The surface of interest on the tissue metalloprotease inhibitor from Ancylostoma is a patch of β-strands and a short connecting loop. It is rich in aromatic side chains, with acidic and aliphatic residues among them, and the binder that is to cover it is a nanobody (VHH) of 113 residues.

The target sequence is: MRVAIVFIACFAVAHACKCEKKPRPPLEKLLCQSQFVTHAKVTKKRIDGYFIYYDLEHKEVYKPKDRSIPIELFSWREKENCGVPDLEEGKEYLIGGKVTDYGDGDLVISVSRCDLLRNWTDVSGEEKKLLGTFKCENQS

The starting nanobody is: EVQLVESGGGVVQPGGSLRLSCVASRITIKYRIMAWYRQTPGNQRDWLATILDDGIGLYADSVKGRFTVSRDNAKNTVYLQMNSLRPEDTALYYCRDQLANYWGQGTLVTVSS

Computed backbone of the complex, before any changes:
């Protein structure tokens, strides 16, 4: 009882997800905040401890354009940790998030509830044009 | 090449203790999320414990209170302290870099009277 209570209290306080109480930034801002941006199909979903992993079939990678990104995407499992447990196998999404580069080929991509995440069917034709043309400060 | 090398396995009586070590080479574990798994014949690997980059340990219910994960960044080593061992803890134990998906070769733990 006491160990479980202490564990729960520490976990809840350390990882509360606050971004869902704020208005979403516009798409262009999310694109530029993202370190990767992809149109991808989820082909497999795997729960592994406190994490969830998705295998992606990248249909088009909008960012970065000069190197490949991994097919495996991770997230926290729990929504309280800003996790994304609810992507569905066989569905397509617009995804943007973080790239962690450990060096020497250790490249990991991740997404949180606070990052860019849209059902592909909800992305308008005008937004698709933006995906093909957007520029951010570091694209000179 | 990246290597994770587990050691410290062996034969121990029920109620006993073992400490497993996982030494990493060609990567620096300090900022990595490291994990321990175990596997019995004919089964998939079961997650046991994860140590986050800030040192917080997360545990499967089956090992809470008996196992403790820790790290020594100066030695580039992750540990699993296993106490109150039971026959059902008999398995091949693996270290993993959980996000970059590197696995060790495993160390065998046998708990028998």
């Amino acid at each position: 009882m006491r160990v479980a209570i202490v564990f729960i209290a520490c976990f809840a306080v350390a990882h509360a997800c606050k971004c869902e109480k704020k208005p979403r930034p516009p798409l262009e801002k999310l694109l530029c905040q993202s370190q990767f941006v992809t149109h991808a199909k989820v082909t497999k979903k795997r729960i592994d401890g406190y994490f969830i992993y998705y295998d992606l079939e990248h249909k088009e990678v909008y960012k970065p354009k000069d190197r490949s990104i991994p097919i495996e995407l991770f997230s926290w499992r729990e929504k309280e940790n800003c996790g994304v447990p609810d992507l569905e196998e066989g569905k397509e999404y617009l995804i943007g998030g973080k790239v962690t580069d450990y060096g020497d080929g250790d490249l990991v991509i991740s997404v949180s509830r606070c990052d860019l995440l849209r059902n592909w069917t909800d992305v308008s034709g005008e937004e698709k044009k933006l995906l093909g043309t957007f520029k951010c400060e570091n694209q000179s | 090449e990246v290597q994770l090398v587990e050691s410290g396995g062996g034969v121990v009586q029920p109620g006993g203790s073992l400490r497993l070590s996982c030494v990493a080479s060609r990567i620096t574990i300090k900022y990595r999320i490291m994990a321990w798994y175990r596997q019995t014949p004919g089964n998939q690997r079961d997650w046991l414990a994860t140590i986050l980059d800030d040192g917080i340990g997360l545990y499967a219910d089956s090992v809470k209170g008996r196992f403790t994960v820790s790290r020594d960044n100066a030695k580039n080593t992750v540990y699993l302290q296993m106490n109150s061992l039971r026959p059902e803890d008999t398995a091949l134990y693996y270290c993993r870099d959980q996000l970059a998906n590197y696995w060790g070769q495993g160390t065998l733990v046998t708990v028998s009277s």

Residues are numbered sequentially along each chain, not by an antibody scheme. Every edit is made to the binder, and each candidate is built from and compared with the best design so far, the current lead. All structures and binding outcomes here come from prediction, and none from measurement.

The first candidate carries L99N in CDR3, and its predicted affinity for the target worsens. The edit trades a hydrophobic side chain for a polar amide of similar size. Neither this candidate nor the starting design can be placed on the target with confidence, so no contact explains the difference. The starting design remains the current lead.

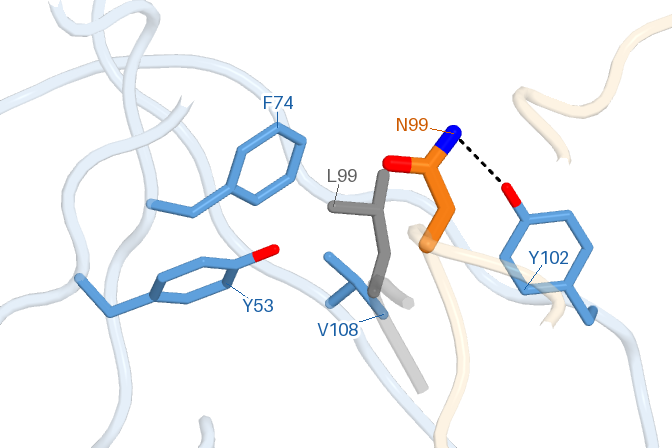
Close-up of L99N, with the old side chain in gray, the new one in orange, and target residues Y53, F74, Y102 and V108 in blue. These views use one predicted model apiece and draw its polar contacts as dashes; the discussion ignores those that don't recur across predictions.

With Y31R in place in CDR1, the binder is predicted to outbind the current lead by a wide margin. The tyrosine version has no reliable placement, whereas the arginine lies against target Y102 and hydrogen-bonds to its backbone. A long, flexible side chain tipped with donors plausibly suits a site that offers both a ring and an accessible main chain. Y31R is carried forward.

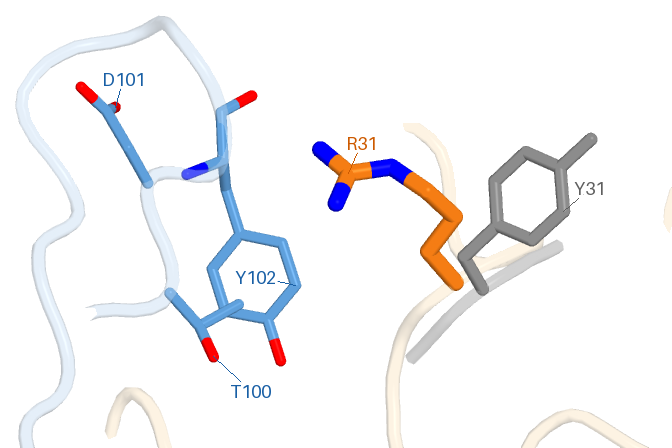
Y31R beside target residues T100, D101 and Y102.

Candidate R32N, at the next CDR1 position, behaves in the prediction as a severely compromised binder. The arginine rests on target Y102 and forms a salt bridge with target D106; with asparagine, the complex is no longer confidently modelled. The shorter, neutral side chain probably lacks both the reach and the charge for this site, and the edit is dropped.

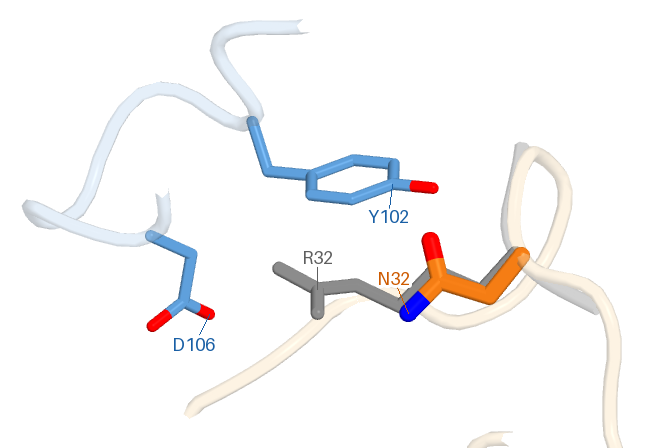
R32N laid onto the earlier design's pose, with target Y102 and D106.

The next edit is L52V in CDR2, and computed affinity falls sharply. The leucine touches target W76, and the valine candidate has no dependable binding mode. Valine is also hydrophobic, but it is shorter and branches nearer the backbone, so it may fail to reach the indole ring. Leucine stays.

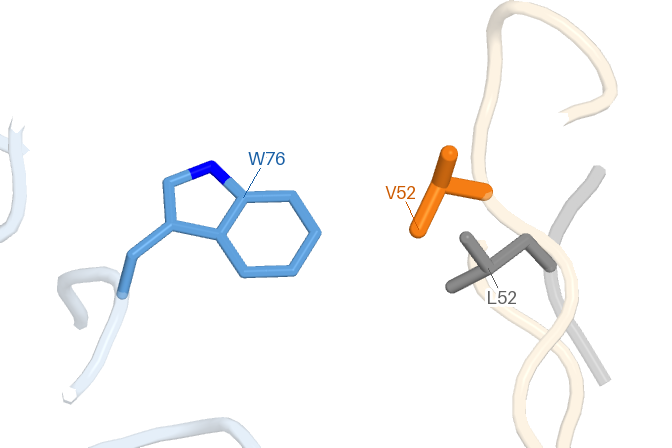
L52V beside target W76.

With Q98H+L99I in CDR3, the binder is expected to fall far short of the current lead. Binder Q98 hydrogen-bonds to the backbone of target D48, leans on target F51, and bonds through its own backbone to target Y53. Binder L99 sits among target F51, Y53, F74 and V108. After the edits, the placement becomes uncertain. Either altered hydrogen-bond geometry or altered branching could be responsible, and neither edit is kept.

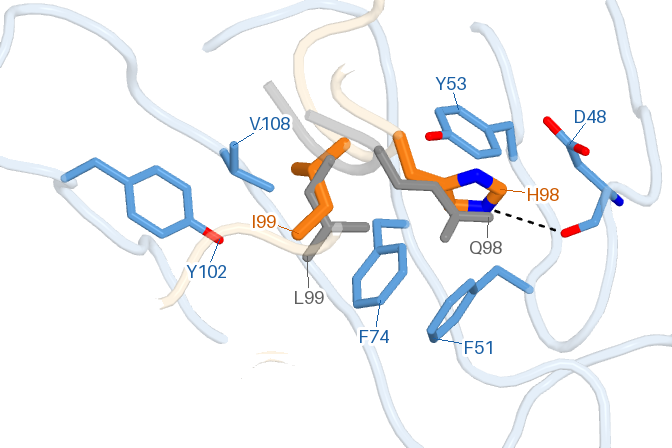
Q98H+L99I with target D48, F51, Y53, F74, Y102 and V108.

Candidate I33L+R96I is modelled as a much weaker binder. In the current lead, I33 in CDR1 meets target F51, and R96 in CDR3 forms a salt bridge with target D48. The candidate has no trustworthy pose. Isoleucine cannot replace that charge pairing, which makes R96I a natural suspect, but its effect cannot be separated from the reshaping of position 33. Both edits are discarded.

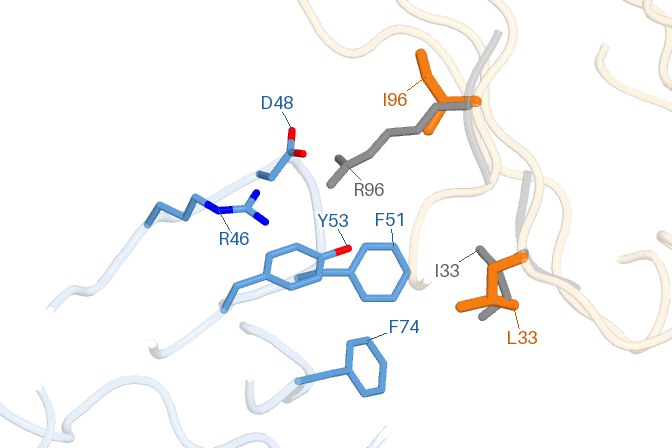
I33L+R96I with target R46, D48, F51, Y53 and F74.

The edit A100F follows in CDR3, and predicted affinity improves greatly. Alanine only grazes target D106 and V108, while phenylalanine lies against target Y102, D106, L107 and V108. The ring appears to fill space that a methyl group leaves empty. Nearby, binder R32 gains a hydrogen bond to the backbone of target Y102, and binder R31 loses its packing against that residue. A100F joins Y31R in the current lead.

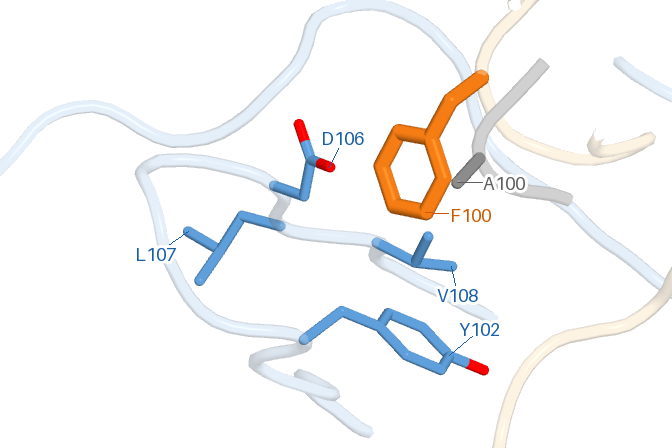
A100F among target Y102, D106, L107 and V108.

With R32V+F100N in place, the binder is predicted to underperform the current lead badly. The pair removes the arginine that engages target Y102 and D106, along with the ring that covers target Y102 and D106 through V108, and no convincing complex remains. Losing charge and buried surface together probably strips this side of the interface, although the share of each edit is unknown. The pair is rejected.

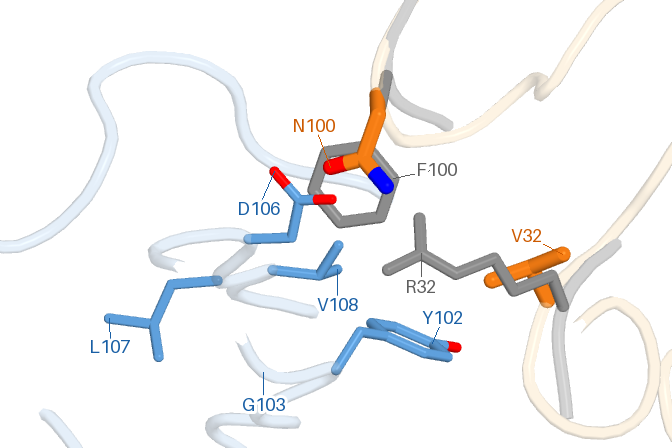
R32V+F100N laid onto the earlier design's pose, with target Y102, G103, D106, L107 and V108.

Candidate L52F+L58N, with both edits in CDR2, comes out as a far poorer binder in the computation. At position 52, leucine meets only target W76, while phenylalanine also reaches target Y50 and F51. At position 58, asparagine keeps the contact with target Y50 and adds a hydrogen bond to it, but gives up target W76. Binder R31 also gains contacts with target D101 and Y102. These mostly favorable-looking changes do not explain the loss, and both leucines are retained.

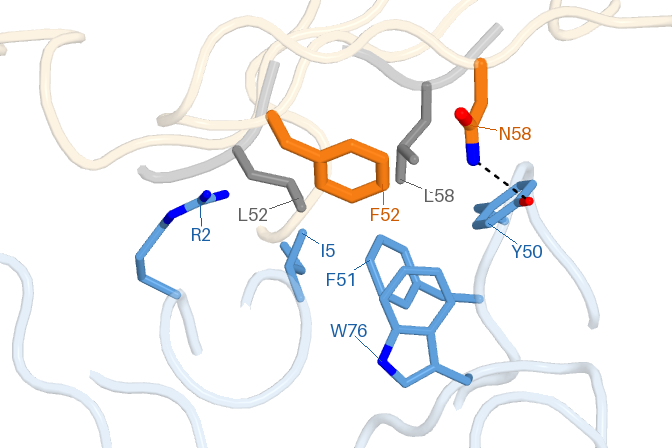
L52F+L58N with target R2, I5, Y50, F51 and W76.

Next comes F100K, and modelled affinity drops steeply. Lysine forms a salt bridge with target D106, hydrogen-bonds to the backbone of target L107 and still touches target V108. However, the ring's contact with target Y102 disappears, as does the bond from binder R32 to that residue's backbone. The new polar interactions, which must compete with water, seem a poor exchange for broad aromatic packing. Phenylalanine stays.

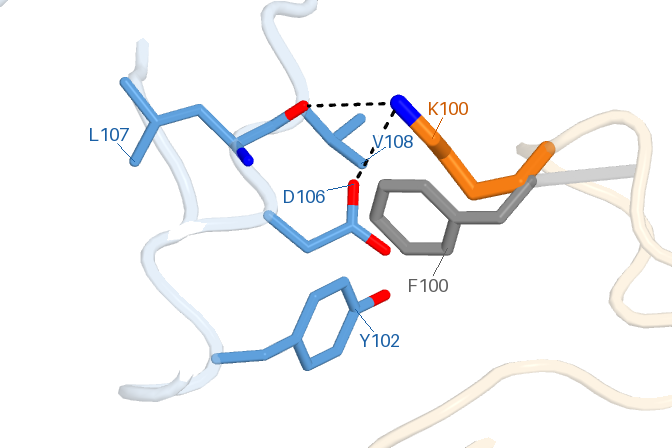
F100K among target Y102, D106, L107 and V108.

With K30S in CDR1, the binder is predicted to roughly match the current lead. Neither lysine nor serine makes a lasting contact with the target, which fits the indifference to size and charge. Binder R31 gains a hydrogen bond to the backbone of target Y102 without evident benefit, and the edit is not adopted.

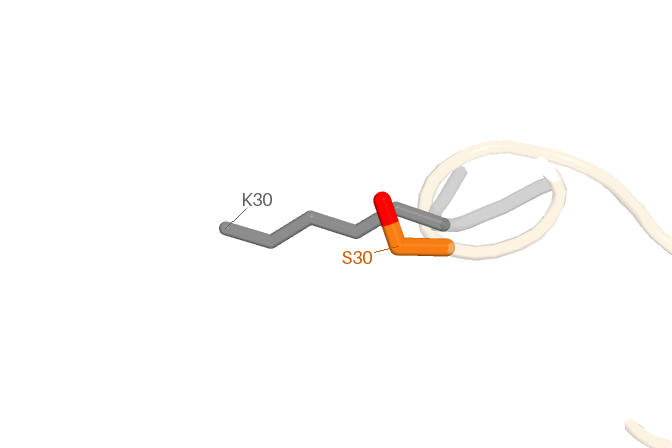
K30S, with no target residue close enough to be drawn.

Candidate I56L+L99N behaves as an improved binder in the prediction. Position 56, in CDR2, has no persistent target contact before or after. At position 99, leucine touches target Y53, F74, Y102 and V108, whereas asparagine hydrogen-bonds to target Y53 and stays against F74 and V108. Binder R31 now rests on target Y102 and bonds to it through its own backbone, binder L52 reaches target F51, and binder R32 loses its bond to the target Y102 backbone.

The new bond to target Y53 is a plausible source of the gain, but a contribution from I56L cannot be excluded. L99N alone is unfavorable in the starting design, so its value seems to depend on the surrounding sequence. Both edits enter the current lead.

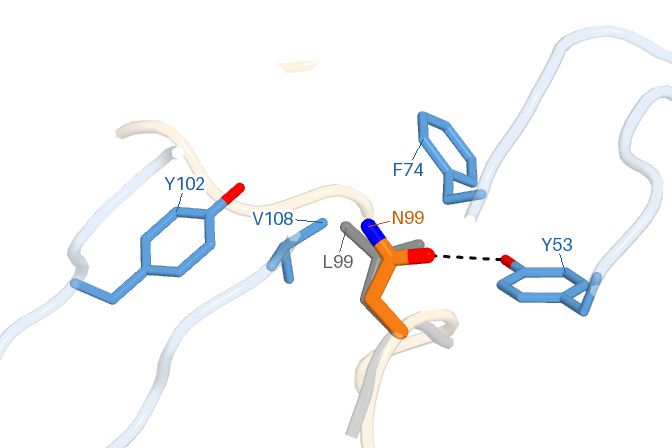
L99N with target Y53, F74, Y102 and V108.

The edit L52A is made on this background, and predicted affinity worsens greatly. Leucine spans target F51 and W76, while alanine holds no stable contact, and binder N99 also loses touch with target V108. As with valine, the likely fault is a side chain too short to reach the aromatic surface. The edit is dropped.

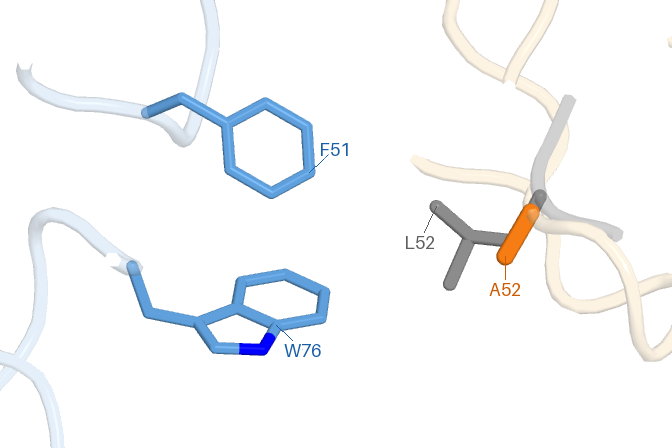
L52A beside target F51 and W76.

With R31S+F100K in place, the binder is expected to trail the current lead by a long way. Serine merely brushes target Y102, where arginine provides packing and hydrogen bonds across target D101 and Y102. Lysine pairs with target D106 but abandons the ring's other contacts. Binder Q98 also loses its bond to the target D48 backbone, and the binder's own Y102 no longer rests on target D106. The result agrees with that of F100K alone, but leaves the cost of R31S unresolved. Neither edit is kept.

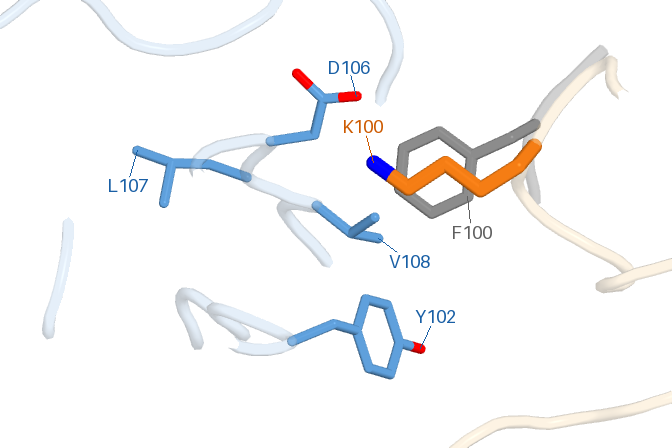
F100K with target Y102, D106, L107 and V108.

Candidate Y59F, in CDR2, is modelled as about equivalent to the current lead. Both rings make only glancing contact with target Y50, so the hydroxyl that distinguishes them appears to contribute little. The current lead keeps its tyrosine.

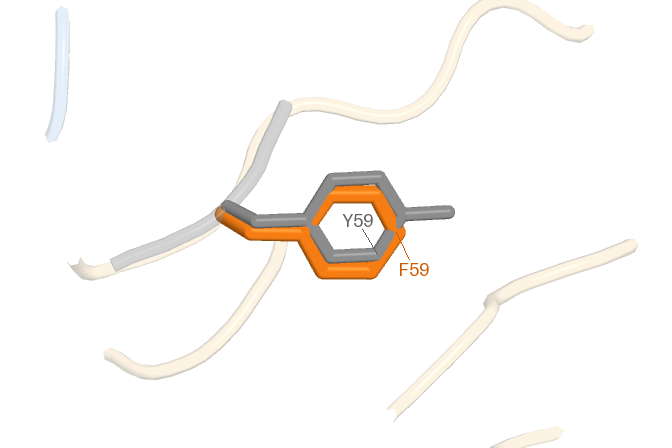
Y59F, with no target residue near enough to be shown.

The following edit is N99Y, and computed affinity declines steeply. Tyrosine lies against target F74, Y102 and V108 but lacks the asparagine's hydrogen bond to target Y53. Losses also appear elsewhere: the backbone bond from binder R31 to target Y102, the contact of binder L52 with target F51, and the bond from binder Q98 to target D48. This spread suggests that the bulky ring shifts the binder on the surface. Asparagine stays.

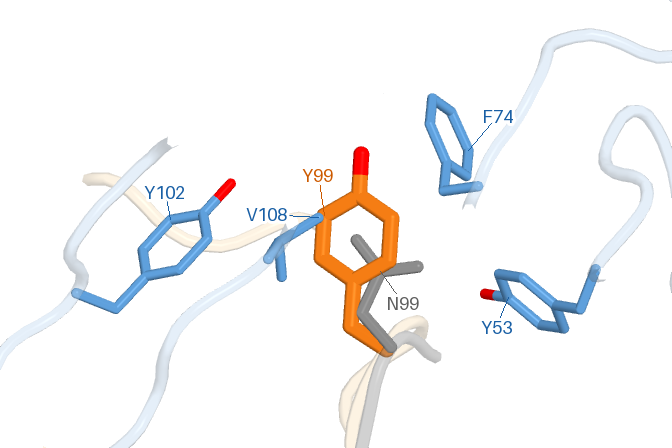
N99Y among target Y53, F74, Y102 and V108.

With K30S applied again, now alongside I56L and L99N, the binder appears to match the current lead in predicted affinity. Neither side chain engages the target steadily, which supports the view that position 30 lies outside the working interface. Lysine is retained.

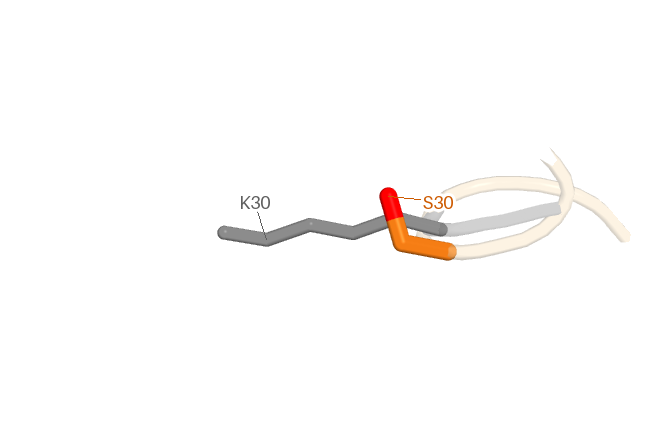
K30S, shown without target residues because none lies close enough.

Candidate N99D behaves as a heavily compromised binder in the model. Aspartate keeps the hydrogen bond to target Y53 and the contact with target V108, but loses target F74, and binder R31 loses its backbone bond to target Y102. Since aspartate and asparagine have nearly the same shape, charge is the probable cause: a carboxylate is costly to bury among aromatic and aliphatic residues. The edit is rejected.

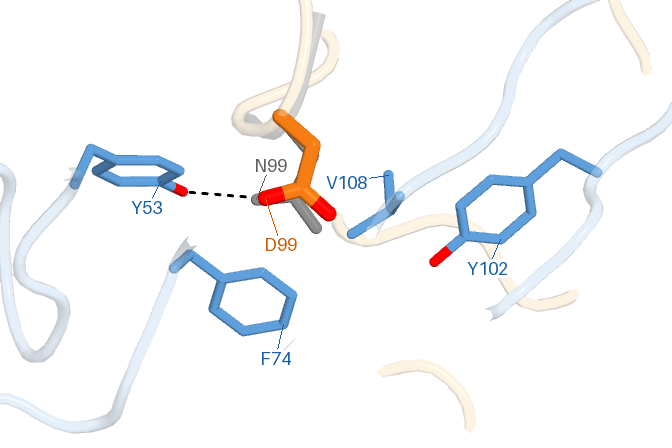
N99D among target Y53, F74, Y102 and V108.

The best design overall is Y31R+I56L+L99N+A100F. It is predicted to bind far better than the starting nanobody, and its interface is modelled with confidence.

Its sequence is: EVQLVESGGGVVQPGGSLRLSCVASRITIKRRIMAWYRQTPGNQRDWLATILDDGLGLYADSVKGRFTVSRDNAKNTVYLQMNSLRPEDTALYYCRDQNFNYWGQGTLVTVSS

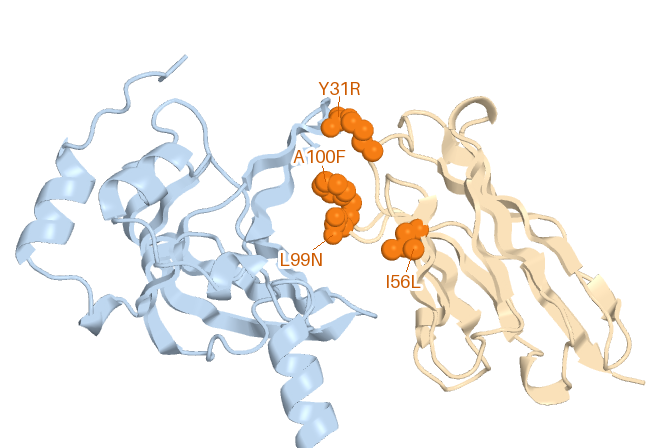
The whole final complex, with the target in pale blue, the binder in pale orange, and the side chains that differ from the start as orange spheres.

On this target, the predictions favor a binder that covers the aromatic patch while pairing with its aspartates. Around target Y102 and D106, they favor arginine at binder position 31 for packing and main-chain hydrogen bonds, arginine at 32 for the salt bridge, and phenylalanine at 100 for broad contact extending to target L107 and V108. The binder's Y102 adds a hydrogen bond to target D106. Target D48 is held by binder R96, Q98 and framework Y37, while binder I33, L52, L58 and framework W47 together cover target Y50, F51, F74 and W76. Of these last two groups, only L52 is edited on its own, and leucine is preferred to the shorter side chains. At binder position 99, a compact, neutral amide that bonds to target Y53 is favored in the company of the other retained edits.

Binder positions 30 and 59 tolerate the edits tried. The predictions argue against shortening the side chain at 52, giving up the arginine at 32, placing a large ring or a negative charge at 99, and trading the ring at 100 for lysine, even when that trade creates a salt bridge.